# Side-chain replacements in a minibinder for a baculoviral IAP repeat protein

The target is baculoviral IAP repeat-containing protein 5.2-like, from Psyllidae.

Target sequence: MESTTTLAKFREILTPYLNANERKATKMMFYRNRLKSFSSWPFSSTDKCTPENMATAGFYSISKLRNDTSVKCFCCLKELDGWESMDDPWEEHKRHQKDCPYIKLNTVEQQWTLEEWIDLQQAMAVKLLEIRLKSDLENLESQLDMKQNQLQKERRKRRK

Starting binder sequence: NNNDDNTDGADPNSPEGIKRADDFDDLLFLLYIAIILARRAKATGDKEALEILIEVLKEIIEELKKYPLSPMARSMAALTKEIIKELQ

In silico complex, binder last:
Amino acid sequence: MESTTTLAKFREILTPYLNANERKATKMMFYRNRLKSFSSWPFSSTDKCTPENMATAGFYSISKLRNDTSVKCFCCLKELDGWESMDDPWEEHKRHQKDCPYIKLNTVEQQWTLEEWIDLQQAMAVKLLEIRLKSDLENLESQLDMKQNQLQKERRKRRK
Amino acid sequence: NNNDDNTDGADPNSPEGIKRADDFDDLLFLLYIAIILARRAKATGDKEALEILIEVLKEIIEELKKYPLSPMARSMAALTKEIIKELQ
């Protein structure tokens, strides 16, 4: 077996932090991947709410059904649905989430400087950590409920 | 000719094109993390971590050369070289 490169070891260290949501968000920072997600999108090239305009606005499809227009931003993770043919995806994103780092950057990815690229990745990481923290707090509340049930069991036994 | 950045000319709907795109996206993810950590290592004086992370950055540059049809791969490789100079 050949020896492992430093990059390969670095990848192994990071693998536990690459859960399904973080991997999807990372892939969806690229326009081409967002565009591919709209294969069953109901609106055509004569509409404003096209797959191309949705992808430009930072959205990818999370719909499970043909007429489900649920989408999510790769950066701010905002979910929107109920799209109509003449909705402007960029203006709707800005209206619903004016503080989205992608919307505020307001440039195409081919024109990004490396610093803009890094800043965007850091903002995405912060957002994902906020979601994970909220999930951890919900788990803690569940554990406190379990401890309450355990204390009731120990009270009944009277030996603890 | 489909010169998509993350497939480097492979058919994006083929198993090979899908894997190549996934590999490219993962490489860029590793790049930005390595840059963040390397800058922190320099700022805190952690010379061992900095040396390891510079080696990671150099290896990422070599991996980016495997995407010769990707303008993004070329741009990221060039900018990463500039960051390595800043770190050294």

All structures here are computer models, and every effect on binding is predicted from them rather than measured.

## Around the target's Phe10 and Lys27

Do p.Leu30Lys, p.Ile36Val and p.Leu53Lys together disrupt the binder's association with the target?

Yes, predicted association is weakened, and the starting design remains the incumbent, the best so far. Both binder leucines lie against target Phe10, Leu30 also meets target Arg11, and Ile36 touches target Gln122. The variant cannot be placed reliably on the target, so its contacts are unknown. Charged lysines plausibly suit this hydrophobic patch poorly, though no replacement is tested alone.

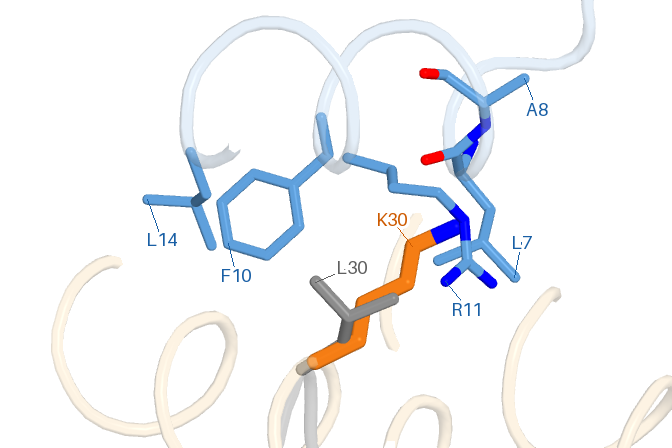
The p.Leu30Lys variant is laid onto the earlier pose near target Phe10, Arg11 and Leu14, with the old side chain gray, the new one orange and target residues blue. In every panel, a dashed line is a polar contact in that particular model; a bond that most other predictions lack is treated as absent in the text.

Does p.Asp25Glu make this a better or a worse binder?

A better binder, by prediction, and the new incumbent. On the binder's second helix, Asp25 hydrogen-bonds to target Asn33. Glu25 keeps that bond, adds salt bridges to target Lys27 and Arg32, and rests against target Phe30. The extra methylene probably carries the same negative charge within reach of the basic side chains.

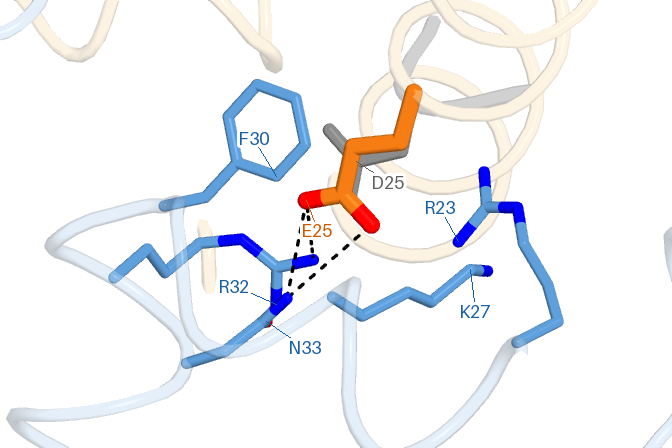
The p.Asp25Glu replacement is shown with target Lys27, Phe30, Arg32 and Asn33.

## The target helices bearing Gln121 and Leu7

Is the p.Tyr32Arg variant expected to keep, gain or lose binding?

It is likely to lose binding, and is set aside. Binder Tyr32 lies across target Trp117, Gln121 and Gln122. Arginine retains only Gln121 of these and hydrogen-bonds to target Thr26. That bond apparently cannot repay the loss of a broad ring surface.

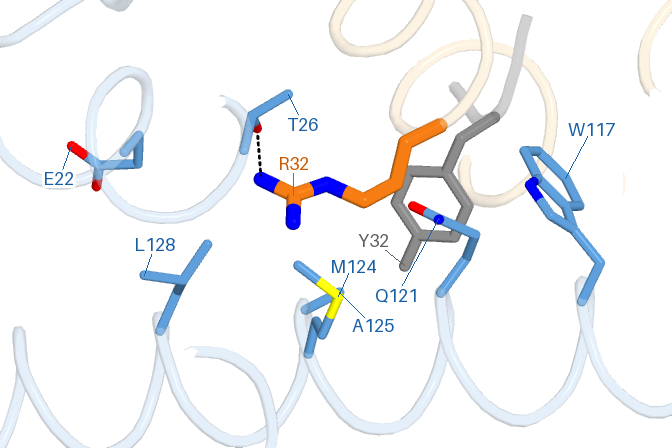
The p.Tyr32Arg replacement appears with target Thr26, Trp117 and Gln121.

Would the p.Leu53Ile variant outcompete the incumbent for the target?

Plausibly not; they are modelled as evenly matched, so leucine stays. Leu53, on the binder's third helix, only grazes target Phe10, and isoleucine makes no lasting contact. There seems to be little packing here to lose.

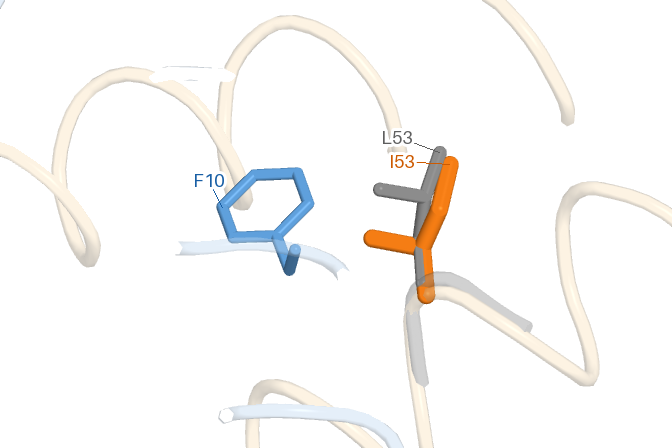
The p.Leu53Ile replacement is drawn with target Phe10.

Does p.Ile60Tyr improve complementarity at the interface?

No, predicted binding worsens greatly, and the incumbent stands. Binder Ile60 sits against target Leu7, whereas the tyrosine variant yields no dependable arrangement of the complex. A long ring with a polar tip may not fit where a compact aliphatic side chain does.

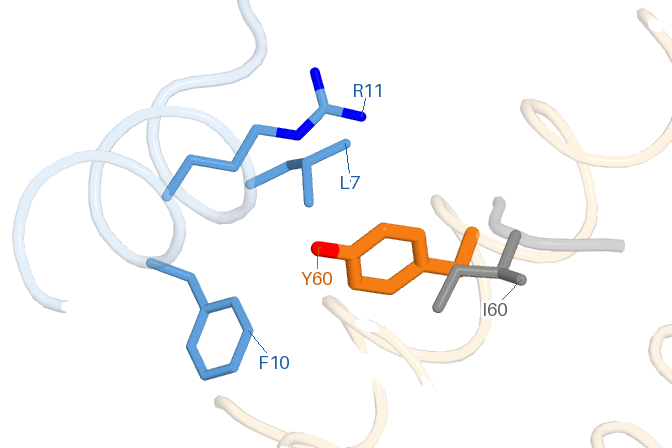
The p.Ile60Tyr replacement is shown with target Leu7, Phe10 and Arg11.

Does p.Tyr32Phe disrupt association with the target?

No, predicted association is essentially unaffected, and the incumbent keeps tyrosine. Phenylalanine still covers target Gln121 and Gln122, and meets target Ile118 in place of Trp117. Taken with the arginine trial, this suggests that the ring matters more than its hydroxyl.

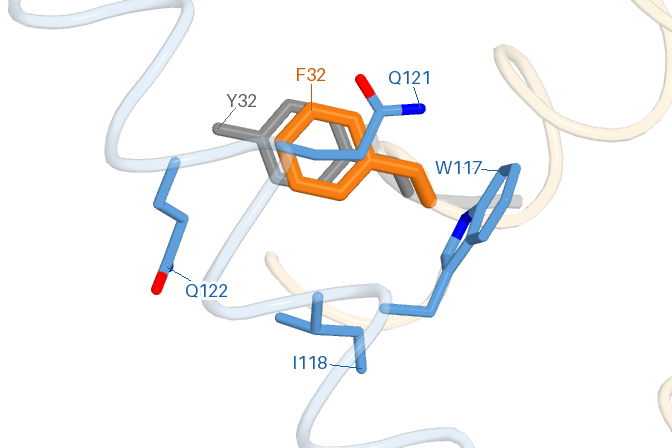
The p.Tyr32Phe replacement appears among target Trp117, Ile118, Gln121 and Gln122.

## Near the target's Arg32 and Trp117

Does p.Thr7Trp turn this into a better or a worse binder?

Neither; it stays comparable in the model and is not adopted. Thr7, on the binder's first helix, has no stable partner on the target, and tryptophan merely brushes target Arg32. A large side chain presumably adds little without a surface to settle against.

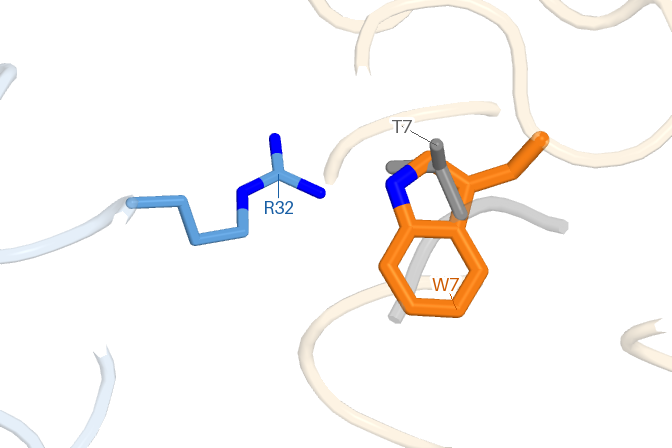
The p.Thr7Trp replacement is drawn with target Arg32.

Should the p.Met76Phe variant keep, gain or lose binding?

It is predicted to gain a great deal, and becomes the incumbent. Met76, on the binder's fourth helix, contacts target Leu114 and Trp117. Phenylalanine holds both and also reaches target Thr113. A rigid, flat ring probably fills this hydrophobic site more fully than flexible methionine.

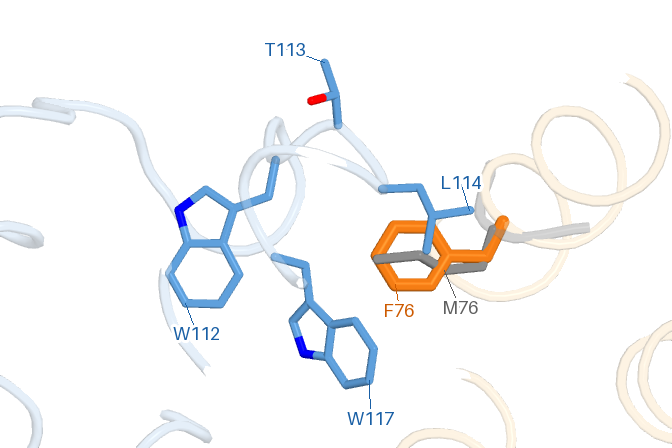
The p.Met76Phe replacement is shown with target Thr113, Leu114 and Trp117.

## The target's amino-terminal helix

Would the p.Ala34Val variant outcompete the incumbent?

No, it is predicted to lose, so alanine stays. Either residue touches target Phe10, but with valine present, binder Leu30 loses that ring and binder Asp26 loses its salt bridge to target Arg11. The branched side chain may wedge the helices slightly apart.

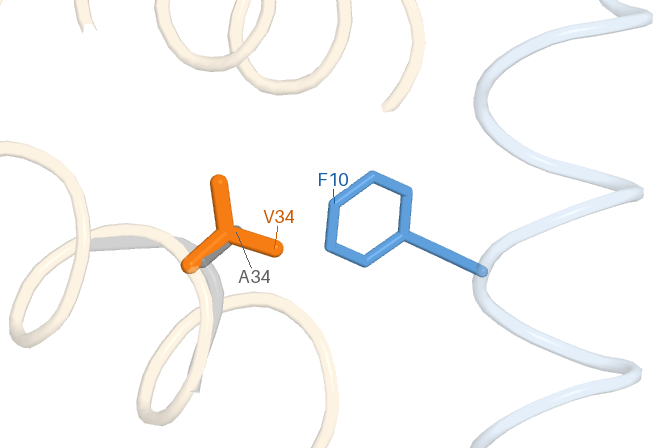
The p.Ala34Val replacement appears beside target Phe10.

Does p.Glu59Phe improve the fit to the target?

No, computed binding worsens, and glutamate is retained. Binder Glu59 lies against target Thr6 and Leu7 and hydrogen-bonds to their backbone. Phenylalanine keeps only the packing with Leu7. The start of a helix exposes backbone NH groups, which a carboxylate can cap and a phenyl ring cannot, a likely reason for the loss.

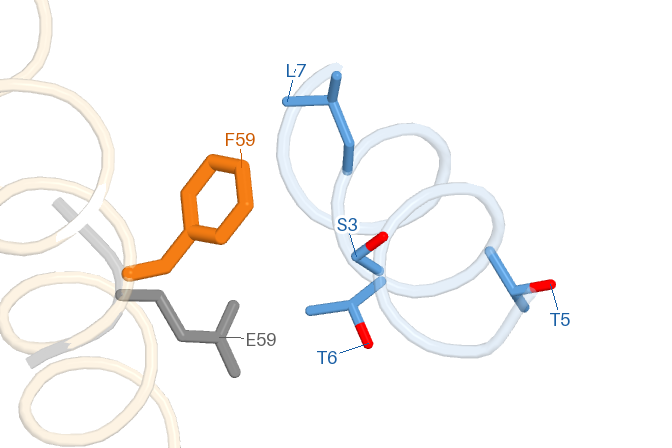
The p.Glu59Phe replacement is drawn with target Thr5, Thr6 and Leu7.

## Along the binder's second helix and its flanks

Do p.Asp5Lys, p.Phe29Tyr and p.Leu79Ala together disrupt association?

No, association is predicted to be promoted, and all three enter the incumbent. Binder Asp5 skims target Gln110, while Lys5 has no persistent contact. Binder Tyr29 keeps the phenylalanine's contacts with target Leu18 and Arg23 but not Tyr17, and binder Ala79 meets target Leu114 as the leucine does. These contacts do not explain the gain, and no single replacement can be credited.

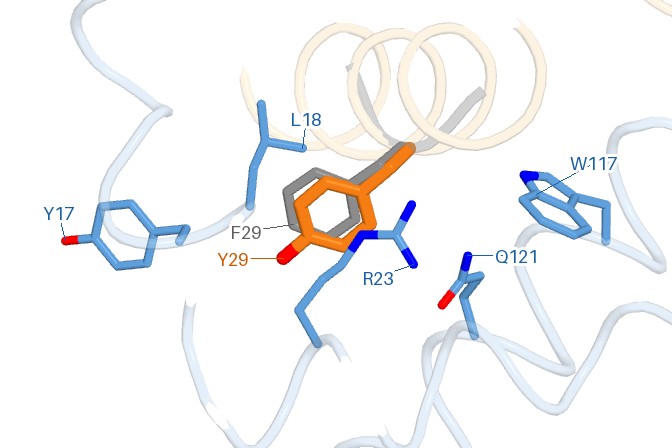
The p.Phe29Tyr replacement is shown with target Tyr17, Leu18 and Arg23.

Is the binder better or worse with p.Asp22Asn?

Neither; predicted binding stays comparable, and aspartate remains. Binder Asp22 forms a salt bridge with target Arg32, whereas asparagine only lightly touches target Lys27. The bridge may be dispensable because binder Glu25 already pairs with both basic residues.

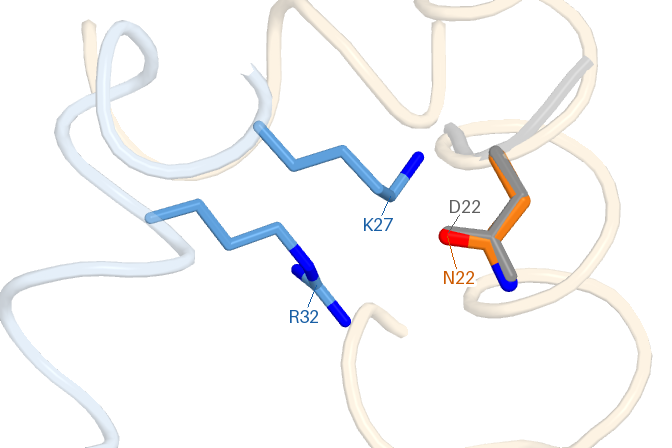
The p.Asp22Asn replacement appears with target Lys27 and Arg32.

Is a variant with p.Tyr29Met, p.Ile60Leu and p.Thr80Trp expected to keep, gain or lose binding?

It is expected to lose binding, and none of the three is kept. Binder Met29 stays on target Arg23 but trades target Leu18 for Trp117. Binder Leu60 still meets target Leu7, and binder Trp80 lacks even the threonine's faint contact with target Leu114. Nearby, binder Glu25 loses a backbone hydrogen bond with target Arg23. Loosening in that region could contribute, but the effects cannot be separated.

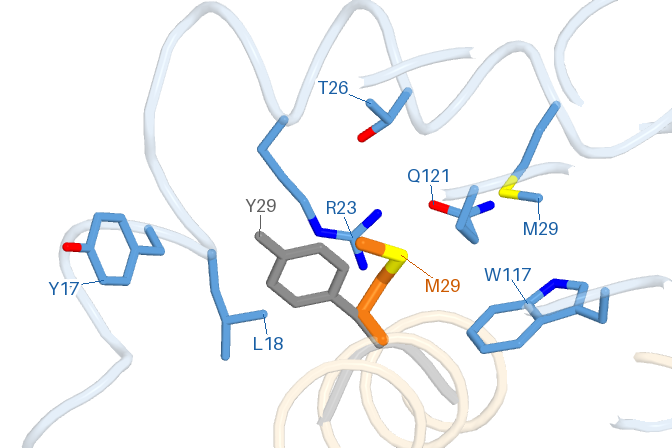
The p.Tyr29Met replacement is drawn with target Leu18, Arg23 and Trp117.

Would a variant with p.Tyr32Leu, p.Ala34Tyr and p.Ile83Phe outcompete the incumbent?

No, the model suggests it would lose, and the incumbent holds. Binder Leu32 keeps target Ile118 and Gln121 but gives up Gln122. Neither new ring finds a steady partner, so the binder loses Ala34's contact with target Phe10 and Ile83's marginal touch on target Leu114 and Glu115. The result fits a preference for a ring at binder position 32 and a small residue at 34, without isolating either.

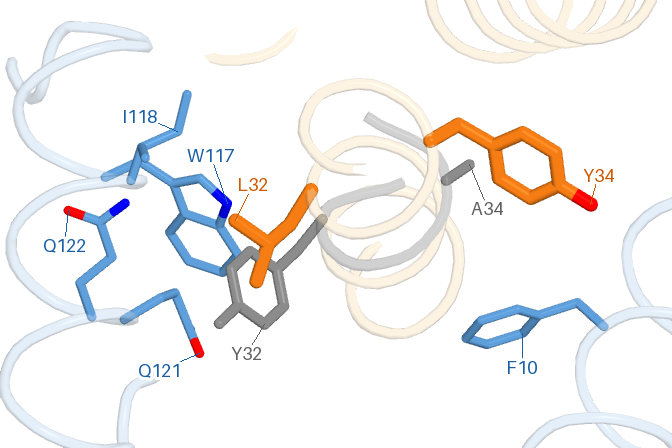
The p.Tyr32Leu and p.Ala34Tyr replacements are shown with target Phe10, Ile118, Gln121 and Gln122.

## Around the target's Gln110 and Leu114

Does p.Lys5Tyr improve complementarity with the target?

No, predicted binding is about unchanged, and lysine stays. Where binder Lys5 has no regular partner, tyrosine hydrogen-bonds to target Glu109 and lies against it and Gln110. Such peripheral contacts may gain little over contact with water.

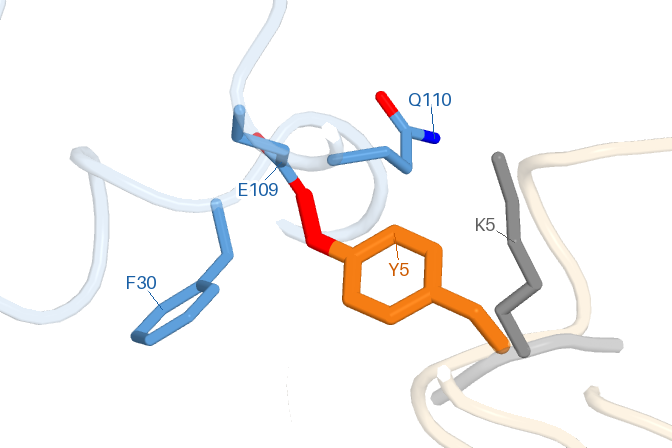
The p.Lys5Tyr replacement appears with target Glu109 and Gln110.

Does p.Ile35Met disrupt the binder's association?

No, modelled association is much the same, and the incumbent is retained. Binder Ile35 spans target Leu114 and Ile118. Methionine meets only Ile118, while binder Ile36 picks up target Gln122, so small losses and gains may cancel.

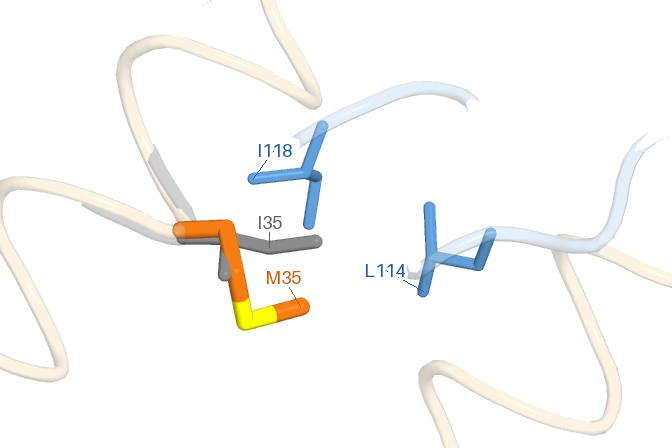
The p.Ile35Met replacement is drawn with target Leu114 and Ile118.

Do p.Ile33Val, p.Ile35Leu and p.Glu55Leu make a better or a worse binder?

Neither; the prediction is comparable, and they are not carried forward. Binder Val33 preserves the contacts with target Phe10 and Leu14, binder Leu35 keeps target Leu114 but not Ile118, and binder Leu55 rests on target Thr6 as glutamate does. Most of the packing survives, which probably accounts for the tie.

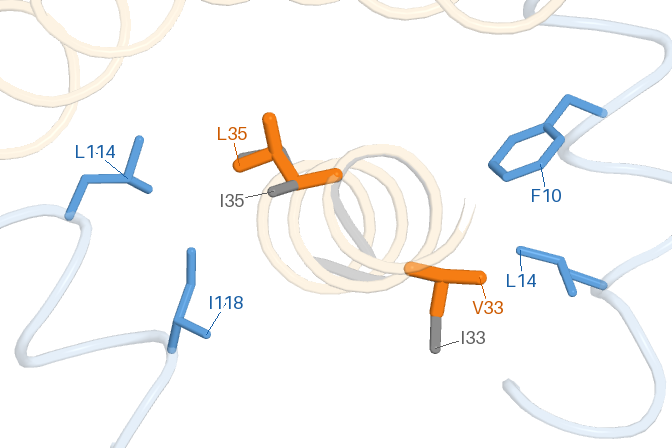
The p.Ile33Val and p.Ile35Leu replacements are shown with target Phe10, Leu14, Leu114 and Ile118.

Is the p.Lys5Glu variant likely to keep, gain or lose binding?

It is predicted to keep it, leaving the incumbent in place. Glutamate makes glancing contact with target Gln110, where lysine makes no steady one. With lysine, tyrosine and glutamate faring alike, binder position 5 appears largely indifferent to charge.

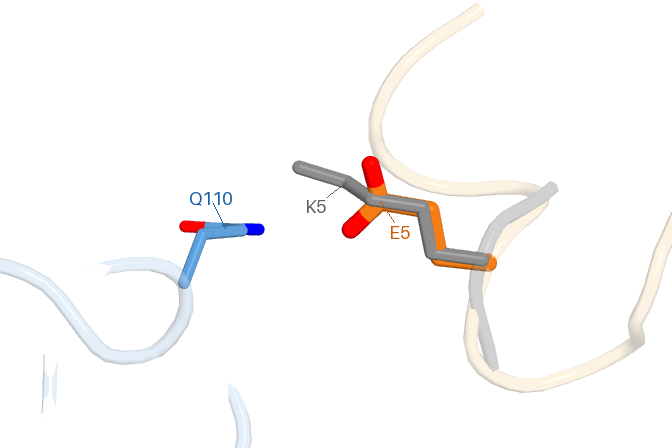
The p.Lys5Glu replacement appears with target Gln110.

## The interface as a whole

The best design carries p.Asp5Lys, p.Asp25Glu, p.Phe29Tyr, p.Met76Phe and p.Leu79Ala. Its predicted binding is far better than the starting design's, and its interface is modelled with confidence.

Final binder sequence: NNNDKNTDGADPNSPEGIKRADDFEDLLYLLYIAIILARRAKATGDKEALEILIEVLKEIIEELKKYPLSPMARSFAAATKEIIKELQ

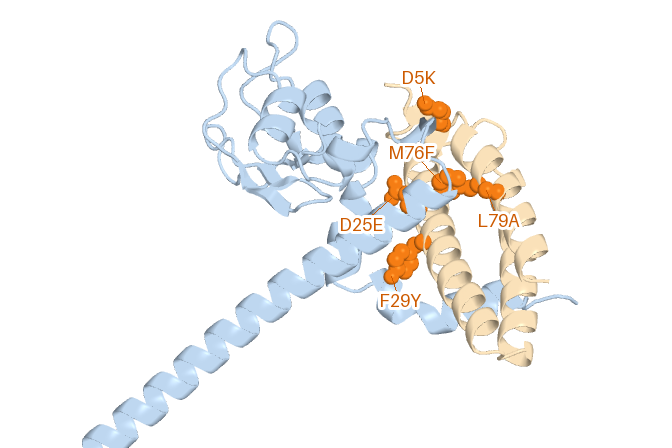
The whole complex shows the target in pale blue and the binder in pale orange, with side chains that differ from the start as orange spheres.

What does this target want from a binder?

The predictions favor aromatic rings against the target helix running from Leu114 to Gln122: phenylalanine at binder position 76, and tyrosine or phenylalanine at 32. Against target Leu7, Phe10 and Leu14, they favor an aliphatic face that includes binder Leu30, Ile33, a small Ala34 and Ile60. They also favor well-placed acids, with binder Glu25 reaching target Lys27 and Arg32, and binder Glu59 capping the target backbone at Thr6 and Leu7. Binder Tyr29 and Ala79 are supported only as part of a combination.

Binder positions 5, 7, 22 and 35 tolerate the replacements tried singly, without predicted benefit. The predictions argue against added bulk at binder position 34, tyrosine at 60, arginine at 32 and phenylalanine at 59, and, less certainly, against lysines facing target Phe10.